Side-chain swaps in a minibinder for an archaeal Fe-S cluster protein

The target is an Fe-S cluster protein from Archaea.

Target sequence: MTNTLYRENIMEHYRNPRNYGKLENPDLEYLGENLSCGDSLRFTLKMKKEKLDEIRFTGEACAISKAAASMLSEKILGIFIEDIMKIRKDDILKMLNIEIGPVRMKCALLPLESIQTAIRGKNDKSA

Starting binder sequence: DNRFAIKMVRFFIEEIEKGNFRNFEDAVELMLDLFRDFKEEFREIERFKEEMERSGLSDREKLEEMKRFLEKMLERLERRQ

A model of the two together, with the target as the first chain:
């Protein structure tokens, strides 16, 4: 993907976020918050056979957070929960592929951190 | 290049008109992120941000000023084509 295509992808996902909304009967629900910038994203997840079957998100967040949430939701749909937990912060930065200042770094990473925390919380409760 | 810069400027004008930005900071920081490799425009946006931070204007007023700023930038970019 060319450098201009990465920027175009960010604008598209901000303007038309994929998987936007809330699931009615989710297996997991988690409110991710970044107090530094006031971002708040709510994720609802449904799993089937240890894979992520459905995901939706809503919230009041900066444009980078929303774009990252949209892109990540597409990337992880249908993969094993175990593999979602292996996704690293650098993978998110590569997905966006623009230079992001340190303050906005937390905005870019909020979706990954929120989704992984939601999954981790289920494992703790189920154990 | 100049055509993609024009596309980005039009994106921001349209999103401001729709009321889709949460506040001024969200809009201007996204502009800085996306324009980072467009050195002249990036520096203009940085100066504009500083002016708005000193202005005492509300977020709504700052977004209206941003639209005017972007309309002027668009005119300059279109002339260079």
């Amino acid at each position: 993907m060319t450098n201009t295509l990465y920027r175009e992808n960010i604008m598209e996902h901000y303007r038309n976020p994929r998987n936007y909304g809330k699931l009615e009967n989710p297996d997991l629900e988690y409110l991710g918050e970044n107090l530094s910038c006031g971002d708040s994203l709510r994720f609802t997840l449904k799993m089937k056979k240890e894979k992520l079957d459905e995901i939706r998100f809503t919230g009041e967040a900066c444009a980078i957070s929303k774009a990252a949430a949209s892109m990540l939701s597409e990337k992880i749909l249908g993969i094993f929960i175990e593999d979602i937990m292996k996704i690293r912060k650098d993978d998110i930065l590569k997905m966006l592929n623009i230079e992001i200042g340190p303050v906005r770094m937390k905005c870019a990473l909020l979706p990954l951190e929120s989704i992984q925390t939601a999954i981790r919380g289920k494992n703790d409760k189920s154990a | 290049d100049n055509r993609f810069a024009i596309k980005m400027v039009r994106f921001f004008i349209e999103e401001i008109e729709k009321g889709n930005f949460r506040n001024f900071e969200d809009a201007v920081e996204l502009m800085l992120d996306l324009f980072r490799d467009f050195k002249e425009e990036f520096r203009e946006i940085e100066r504009f941000k500083e002016e708005m931070e000193r202005s005492g204007l509300s977020d709504r007023e700052k977004l209206e000023e941003m639209k005017r700023f972007l309309e002027k930038m668009l005119e300059r970019l279109e002339r260079r084509q």

Every structure and every effect on binding described here comes from computed models of the complex, and nothing was measured.

What happens when the starting binder, the first parent sequence, takes F4Y in helix 1 and N20A in the following loop? The mutant is expected to be a weaker binder. Y4 hydrogen-bonds to the backbone of target T4 and E8 but gives up the contact F4 made with target M11. A20 retains the backbone hydrogen bond to target Y14, which needs no particular side chain. The lost nonpolar contact may outweigh the new polar ones, though the swaps were not tested apart.

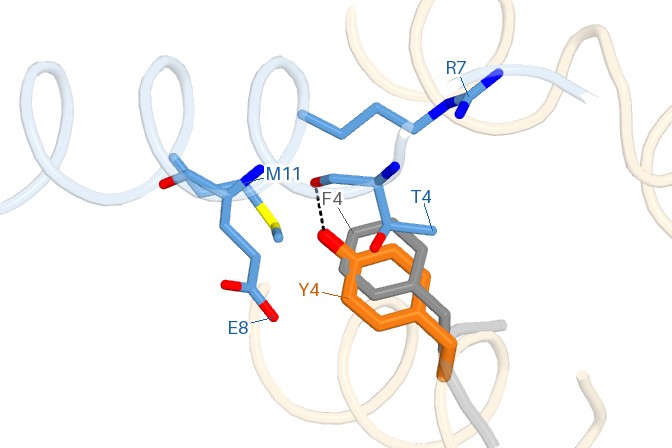
Close-up of F4Y with target T4, R7, E8 and M11, showing the old side chain in gray, the new one in orange and target residues in blue. Throughout, dashed lines are the polar contacts of just the one model drawn; the description keeps to bonds found in a majority of the models.

How does the binder fare with E14D in helix 1 and E29I in helix 2? The predicted effect is negative. D14 still forms a salt bridge with target R15, I29 lies against target R104 as E29 did, and binder R36 gains a salt bridge to target E99. These contacts do not explain the decline.

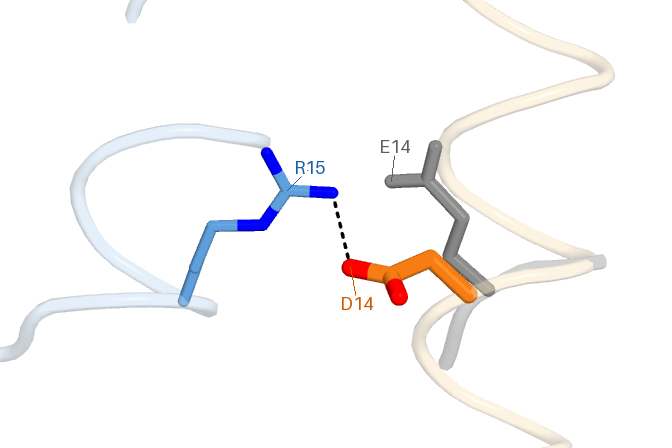
Close-up of E14D with target R15.

What do R22K, in the loop between helices 1 and 2, and L34V, in helix 2, do together? This mutant is expected to bind much more weakly, and it cannot be placed reliably on the target. In the parent sequence, R22 hydrogen-bonds to the backbone of target G38 and E60 and pairs with target D39, while L34 rests on target R7, I10 and M11. Lysine keeps the charge but lacks arginine's broad hydrogen-bonding head, and valine has less reach than leucine. Either could matter.

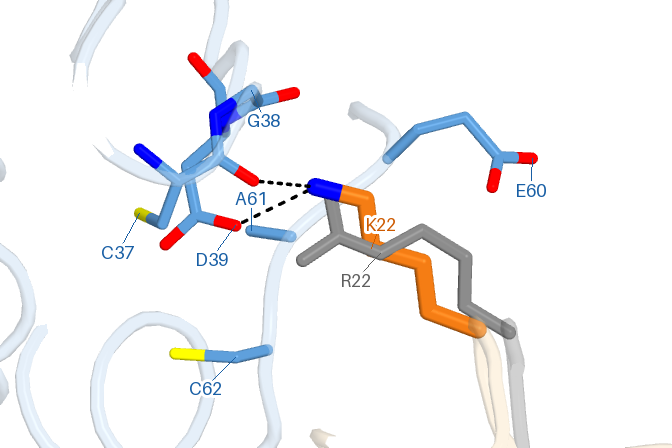
Close-up of R22K with target C37, G38, D39, E60, A61 and C62.

What if the same positions take R22T and L34D? The predicted effect is strongly negative, again without a dependable model of the complex. Threonine has no charge to offer target D39, and aspartate would bring a charge to the nonpolar side chains of target I10 and M11. Both are plausible liabilities.

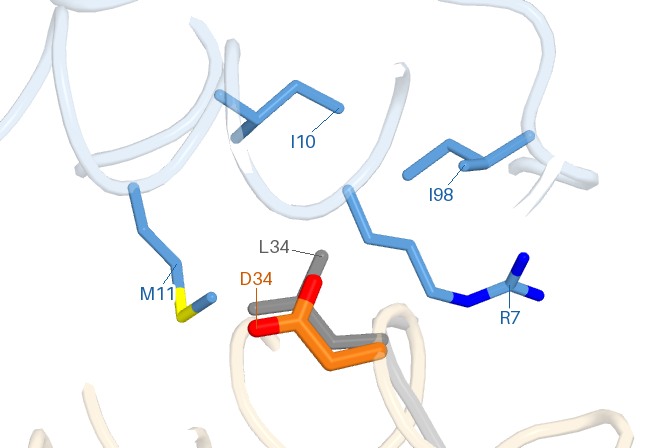
Close-up of L34D with target R7, I10, M11 and I98, the mutant laid onto the earlier design's pose.

How do D26E and L30F, a turn apart in helix 2, affect the design? A much weaker binder is expected, and its position on the target is uncertain. Binder D26 had touched target C62 and hydrogen-bonded to the backbone of A63, with binder L30 against target A63 and I64. Enlarging both neighbors at once might crowd this patch, but neither can be singled out.

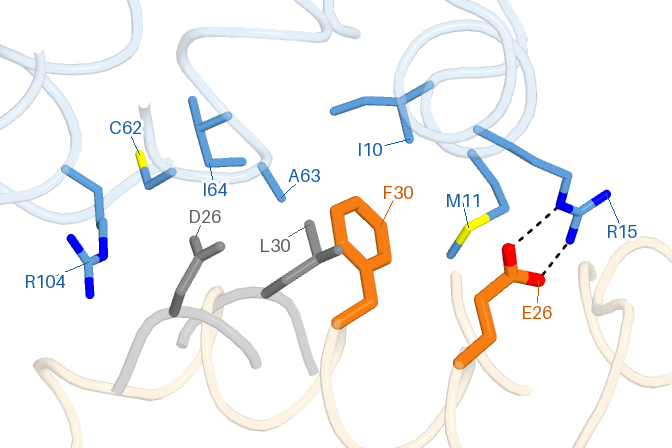
Close-up of L30F and D26E with target I10, M11, R15, C62, A63, I64 and R104.

What comes of F21H in the loop after helix 1 and D33E in helix 2? The predicted effect is strongly positive, and this mutant becomes the parent sequence. The longer E33 keeps the salt bridge to target R104 and also reaches target I64, while H21 only grazes target Y14, on which F21 had rested. Binder D26 gains a salt bridge to target R104 and binder R36 one to target E99, although binder R22 loses its bond to the E60 backbone. Better charge pairing may explain the gain, but the credit belongs to the two swaps together.

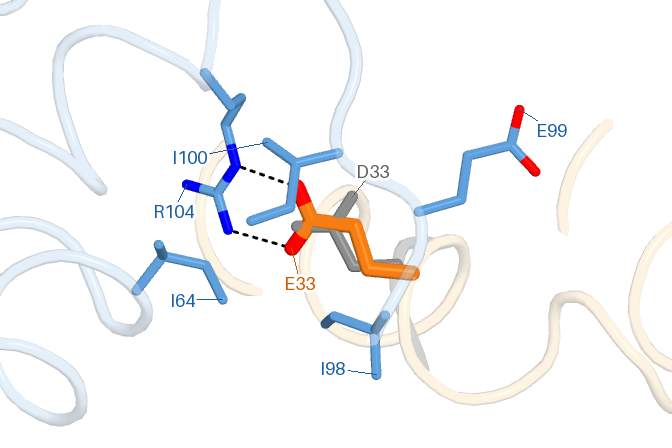
Close-up of D33E with target I64, I98, E99, I100 and R104.

With H21 and E33 in place, what do F11M in helix 1 and D26N in helix 2 do? The mutant is expected to be a far weaker binder, with no trustworthy placement. Binder F11 had spread its ring across target M11, Y14 and R15, a surface that flexible methionine may cover less well. Asparagine has the size of aspartate but cannot keep its salt bridge to target R104.

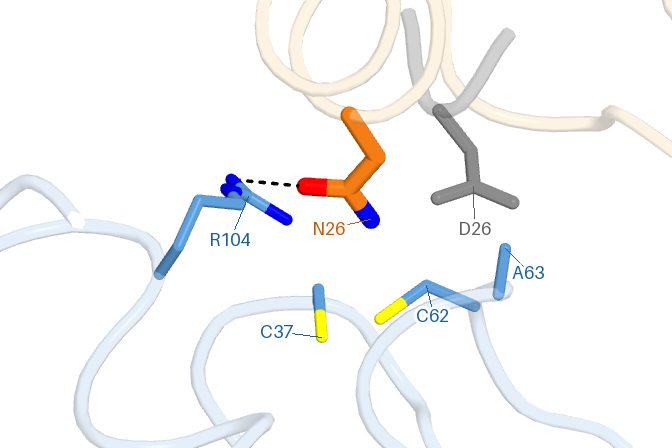
Close-up of D26N with target C37, C62, A63 and R104.

How does the binder respond to L34F in helix 2 and D37W in the loop just beyond? The predicted effect is large and negative, and the model settles on no clear arrangement. Tryptophan removes the acid that paired with target R7. Phenylalanine stays nonpolar but may be the wrong shape for leucine's place beside target R7, I10 and M11.

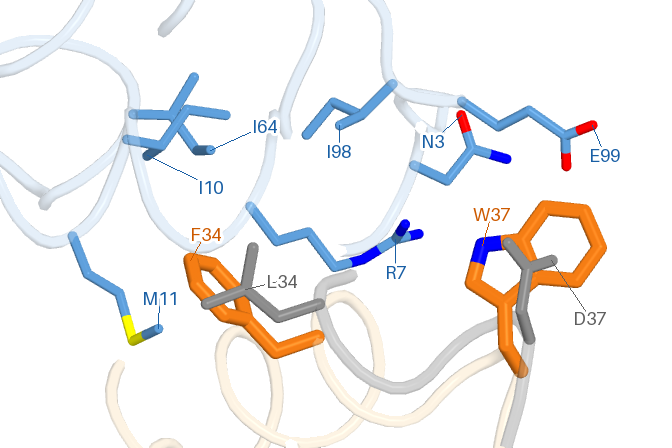
Close-up of L34F and D37W with target N3, R7, I10, M11, I64, I98 and E99.

What about E14L in helix 1 with E33K in helix 2? Binding is expected to be much weaker, and the complex cannot be modelled with confidence. The swaps remove the glutamates that paired with target R15 and R104. Lysine also brings a positive charge toward R104, so repulsion may add to the loss.

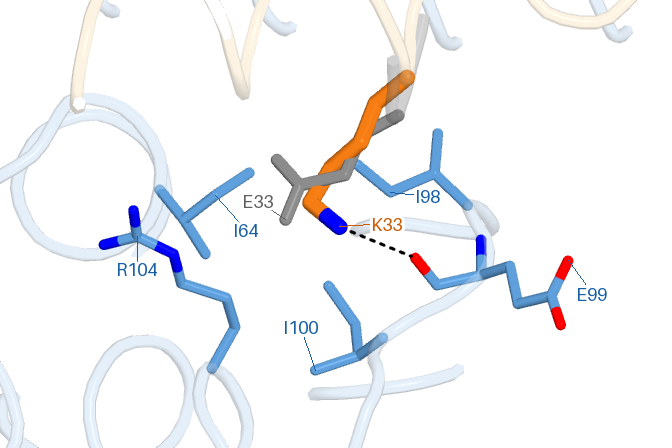
Close-up of E33K with target I64, I98, E99, I100 and R104.

What follows from E33R in helix 2 and R36K in the adjoining loop? The mutant is expected to be a weaker binder. R33 loses the salt bridge to target R104 and the contact with I64, merely brushing target I98, E99 and G101. Binder L30 also leaves target I64. Since K36 preserves the salt bridge to target E99, the charge reversal at 33 is the likelier cause.

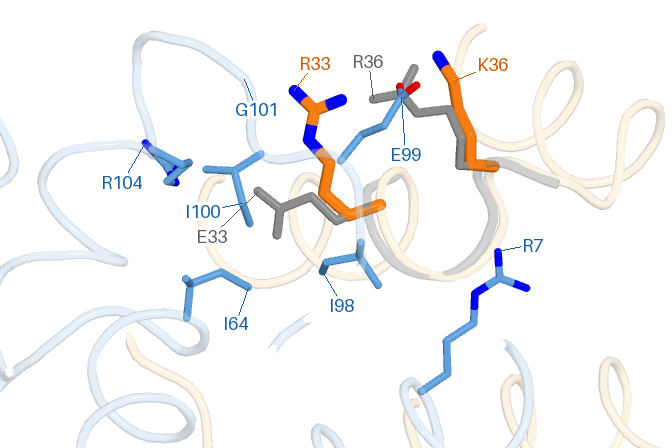
Close-up of E33R and R36K with target R7, I64, I98, E99, I100, G101 and R104.

How does F4Q in helix 1 combine with the loop swap R22I? The predicted effect is strongly negative. Q4 hydrogen-bonds to target T4 and R7 but no longer covers target E8 and M11. I22 abandons target G38, D39 and A61 for a faint contact with Y14, and binder N20 and D26 lose their hydrogen bonds to target Y14 and A63. Losing the arginine probably loosens this end of the interface, while the other end loses its aromatic ring.

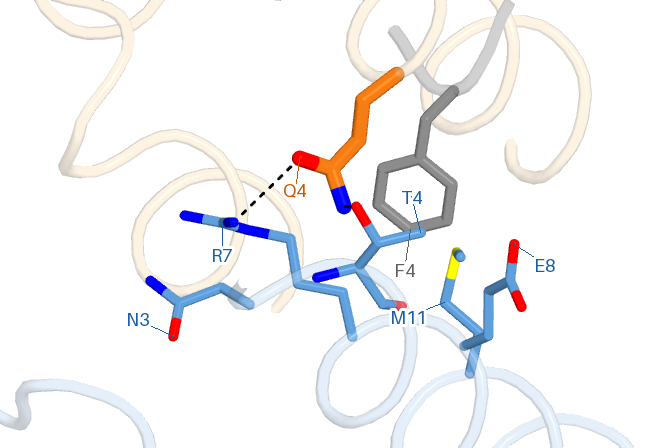
Close-up of F4Q with target N3, T4, R7, E8 and M11.

And if F4Q is paired with F11M, also in helix 1? A far weaker binder is expected, one that the model cannot dock reliably. Both phenylalanines had lain against target M11, so the mutant removes the aromatic cover that helix 1 gave it. Methionine sits well against rings, which may be why this matters.

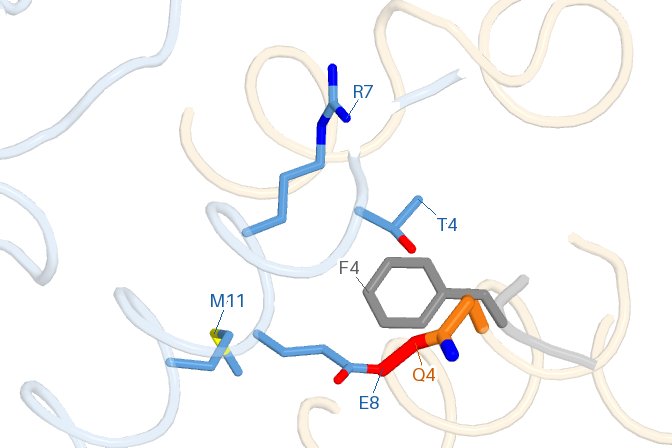
Close-up of F4Q with target T4, R7, E8 and M11.

What is the result of F11L in helix 1 and E33Q in helix 2? The predicted effect is sharply negative. L11 still meets target M11 and R15 but misses Y14. Neutral Q33 trades target R104 and I64 for contact with I98 and a hydrogen bond to the E99 backbone. Binder F4 also comes off target M11, and binder D26 off target A63. The new contacts apparently do not replace the ring and the charge.

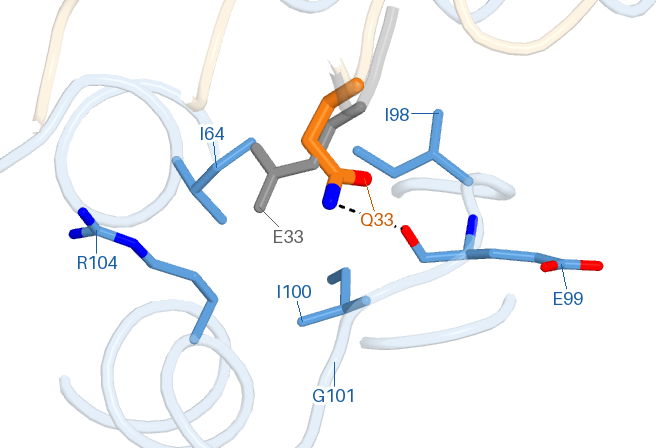
Close-up of E33Q with target I64, I98, E99, I100, G101 and R104.

How does the design fare with K18H in helix 1 and E33Y in helix 2? It is expected to be a much weaker binder. H18 removes a positive charge near target R15 but finds no lasting partner. Y33 nestles against target I10, I64 and I98 and hydrogen-bonds to the backbone of L96 and N97, yet the salt bridge to R104 is gone. Binder R22 and D26 also lose contact with target G38 and A63, respectively. A side chain can evidently gain contacts while the interface as a whole suffers.

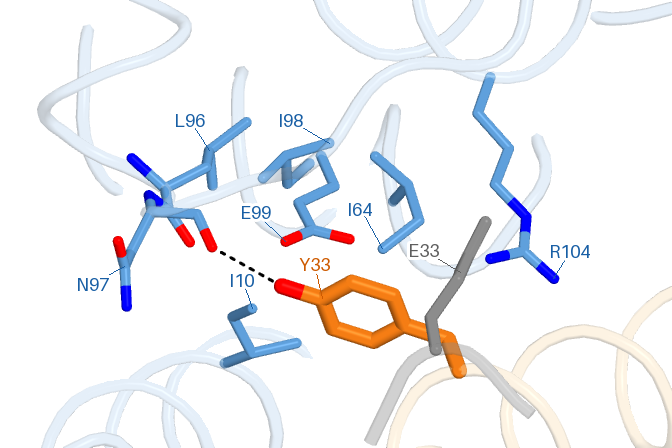
Close-up of E33Y with target I10, I64, L96, N97, I98, E99 and R104.

What do F4W in helix 1 and L30I in helix 2 bring? The predicted effect is heavily negative, with the binding arrangement left unresolved. Both swaps stay hydrophobic, so shape is the suspect. Tryptophan may be too broad for the surface formed by target T4, R7, E8 and M11, and isoleucine, branched near its backbone, may sit differently against target A63 and I64.

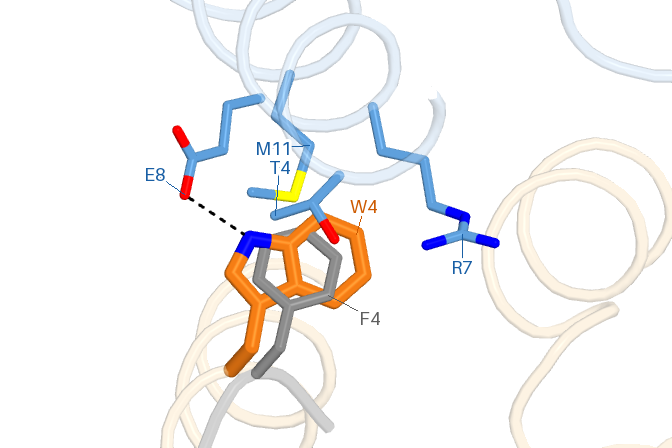
Close-up of F4W with target T4, R7, E8 and M11.

What happens with F11W in helix 1 and E29N in helix 2? Much weaker binding is expected. W11 touches target M11, Y14 and R15 just as F11 did, and N29 stays against target R104. The losses lie elsewhere: binder F4 leaves target M11, binder D26 loses its salt bridge to target R104, and binder R22 shifts its hydrogen bond from target G38 to E60. The larger ring may nudge the binder out of position, though the lost charge at 29 could also contribute.

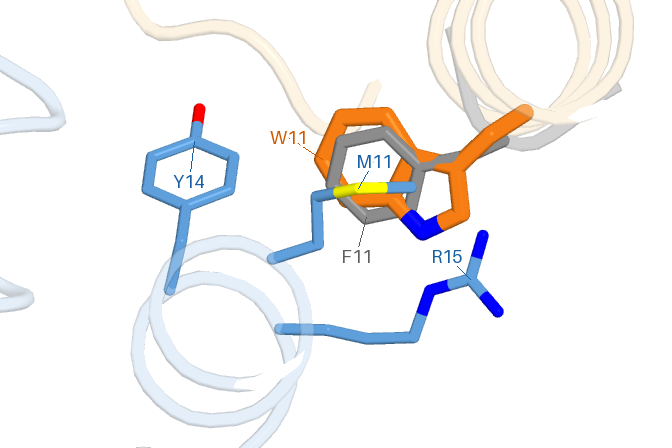
Close-up of F11W with target M11, Y14 and R15.

How do K7E and F11Y, both in helix 1, turn out? The predicted effect is strongly negative, and no convincing complex emerges. Binder K7 had formed a salt bridge with target E8, so glutamate would turn attraction into repulsion. Tyrosine adds a hydroxyl near target M11, Y14 and R15, but its own effect cannot be separated from the charge reversal.

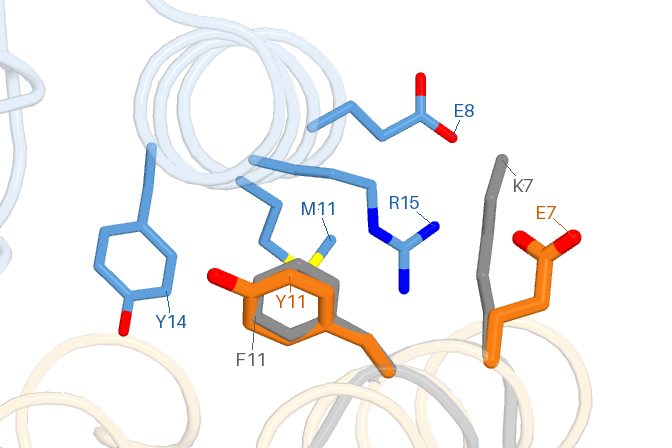
Close-up of F11Y and K7E with target E8, M11, Y14 and R15, the mutant laid onto the earlier design's pose.

What does L30F in helix 2 do alongside the loop swap R36S? The mutant is expected to be a stronger binder and becomes the parent sequence. F30 keeps target A63 and exchanges I64 for I10 and Y14, a nonpolar patch suited to a ring. S36 gives up the salt bridge to target E99 and hydrogen-bonds to target R7. Binder E15 and N20 come to rest on target Y14 and binder D37 bonds to target N3, while binder E33 leaves target I64. L30F fared badly earlier with D26E, before H21 and E33 were present, so its value seems to depend on the residues around it.

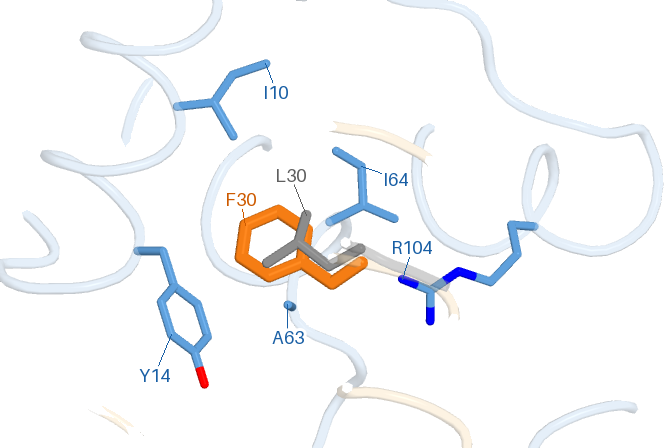
Close-up of L30F with target I10, Y14, A63, I64 and R104.

With F30 and S36 carried forward, what do E14D in helix 1 and L34I in helix 2 do? The predicted effect is negative. The shorter D14 hardly reaches target R15, where E14 made a salt bridge. I34 keeps leucine's contacts and adds target I10, but binder F4 comes off target M11 and binder N20 no longer rests against target Y14. E14D also appeared in an earlier mutant predicted to be weaker, with the salt bridge intact, so that lost bridge may be only part of the reason.

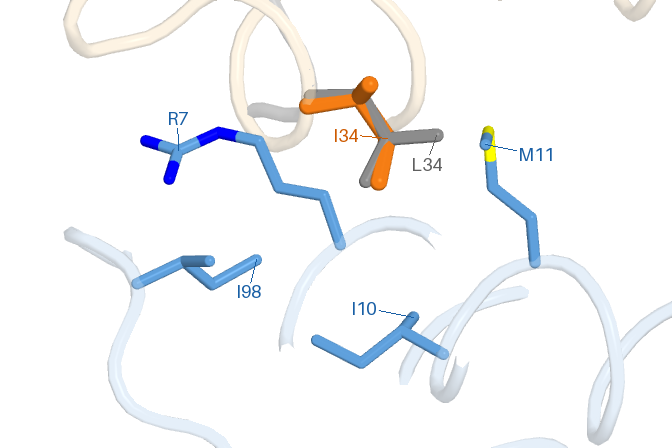
Close-up of E14D's partner swap, L34I, with target R7, I10, M11 and I98.

The best design overall carries F21H, L30F, D33E and R36S. It is expected to be a much stronger binder than the start, and its interface is modelled with confidence.

Final binder sequence: DNRFAIKMVRFFIEEIEKGNHRNFEDAVEFMLELFSDFKEEFREIERFKEEMERSGLSDREKLEEMKRFLEKMLERLERRQ

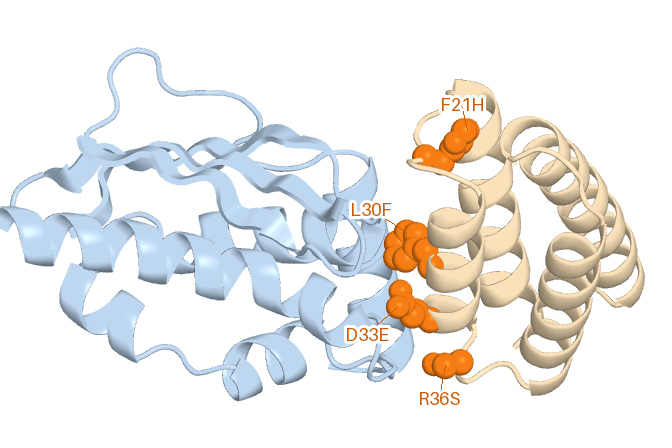
The whole final complex, with the target in pale blue, the binder in pale orange and the side chains that differ from the start as orange spheres.

What does this target want from a binder? Because the swaps came in pairs, each preference is an inference. The predictions favor a nonpolar core over target I10, M11, Y14 and A63, made of binder F4, M8, F11, F30 and L34. Around it they favor matched charges: binder E14 and E15 at target R15, D26 and E33 at target R104, D37 at target R7, and K7 at target E8. Arginine at binder position 22 suits target D39 and the nearby backbone. Histidine at 21 and serine at 36 belong to the favored combination, though neither was tested alone.

The predictions disfavor removing or reversing the paired charges at binder positions 7, 14, 26, 33 and 37, and replacing R22, even with lysine. They also disfavor smaller, larger or more polar substitutes for F4 and F11, and every replacement tried for L34. Extra hydrogen bonds or hydrophobic contacts are not expected to help if they cost the binder these anchors.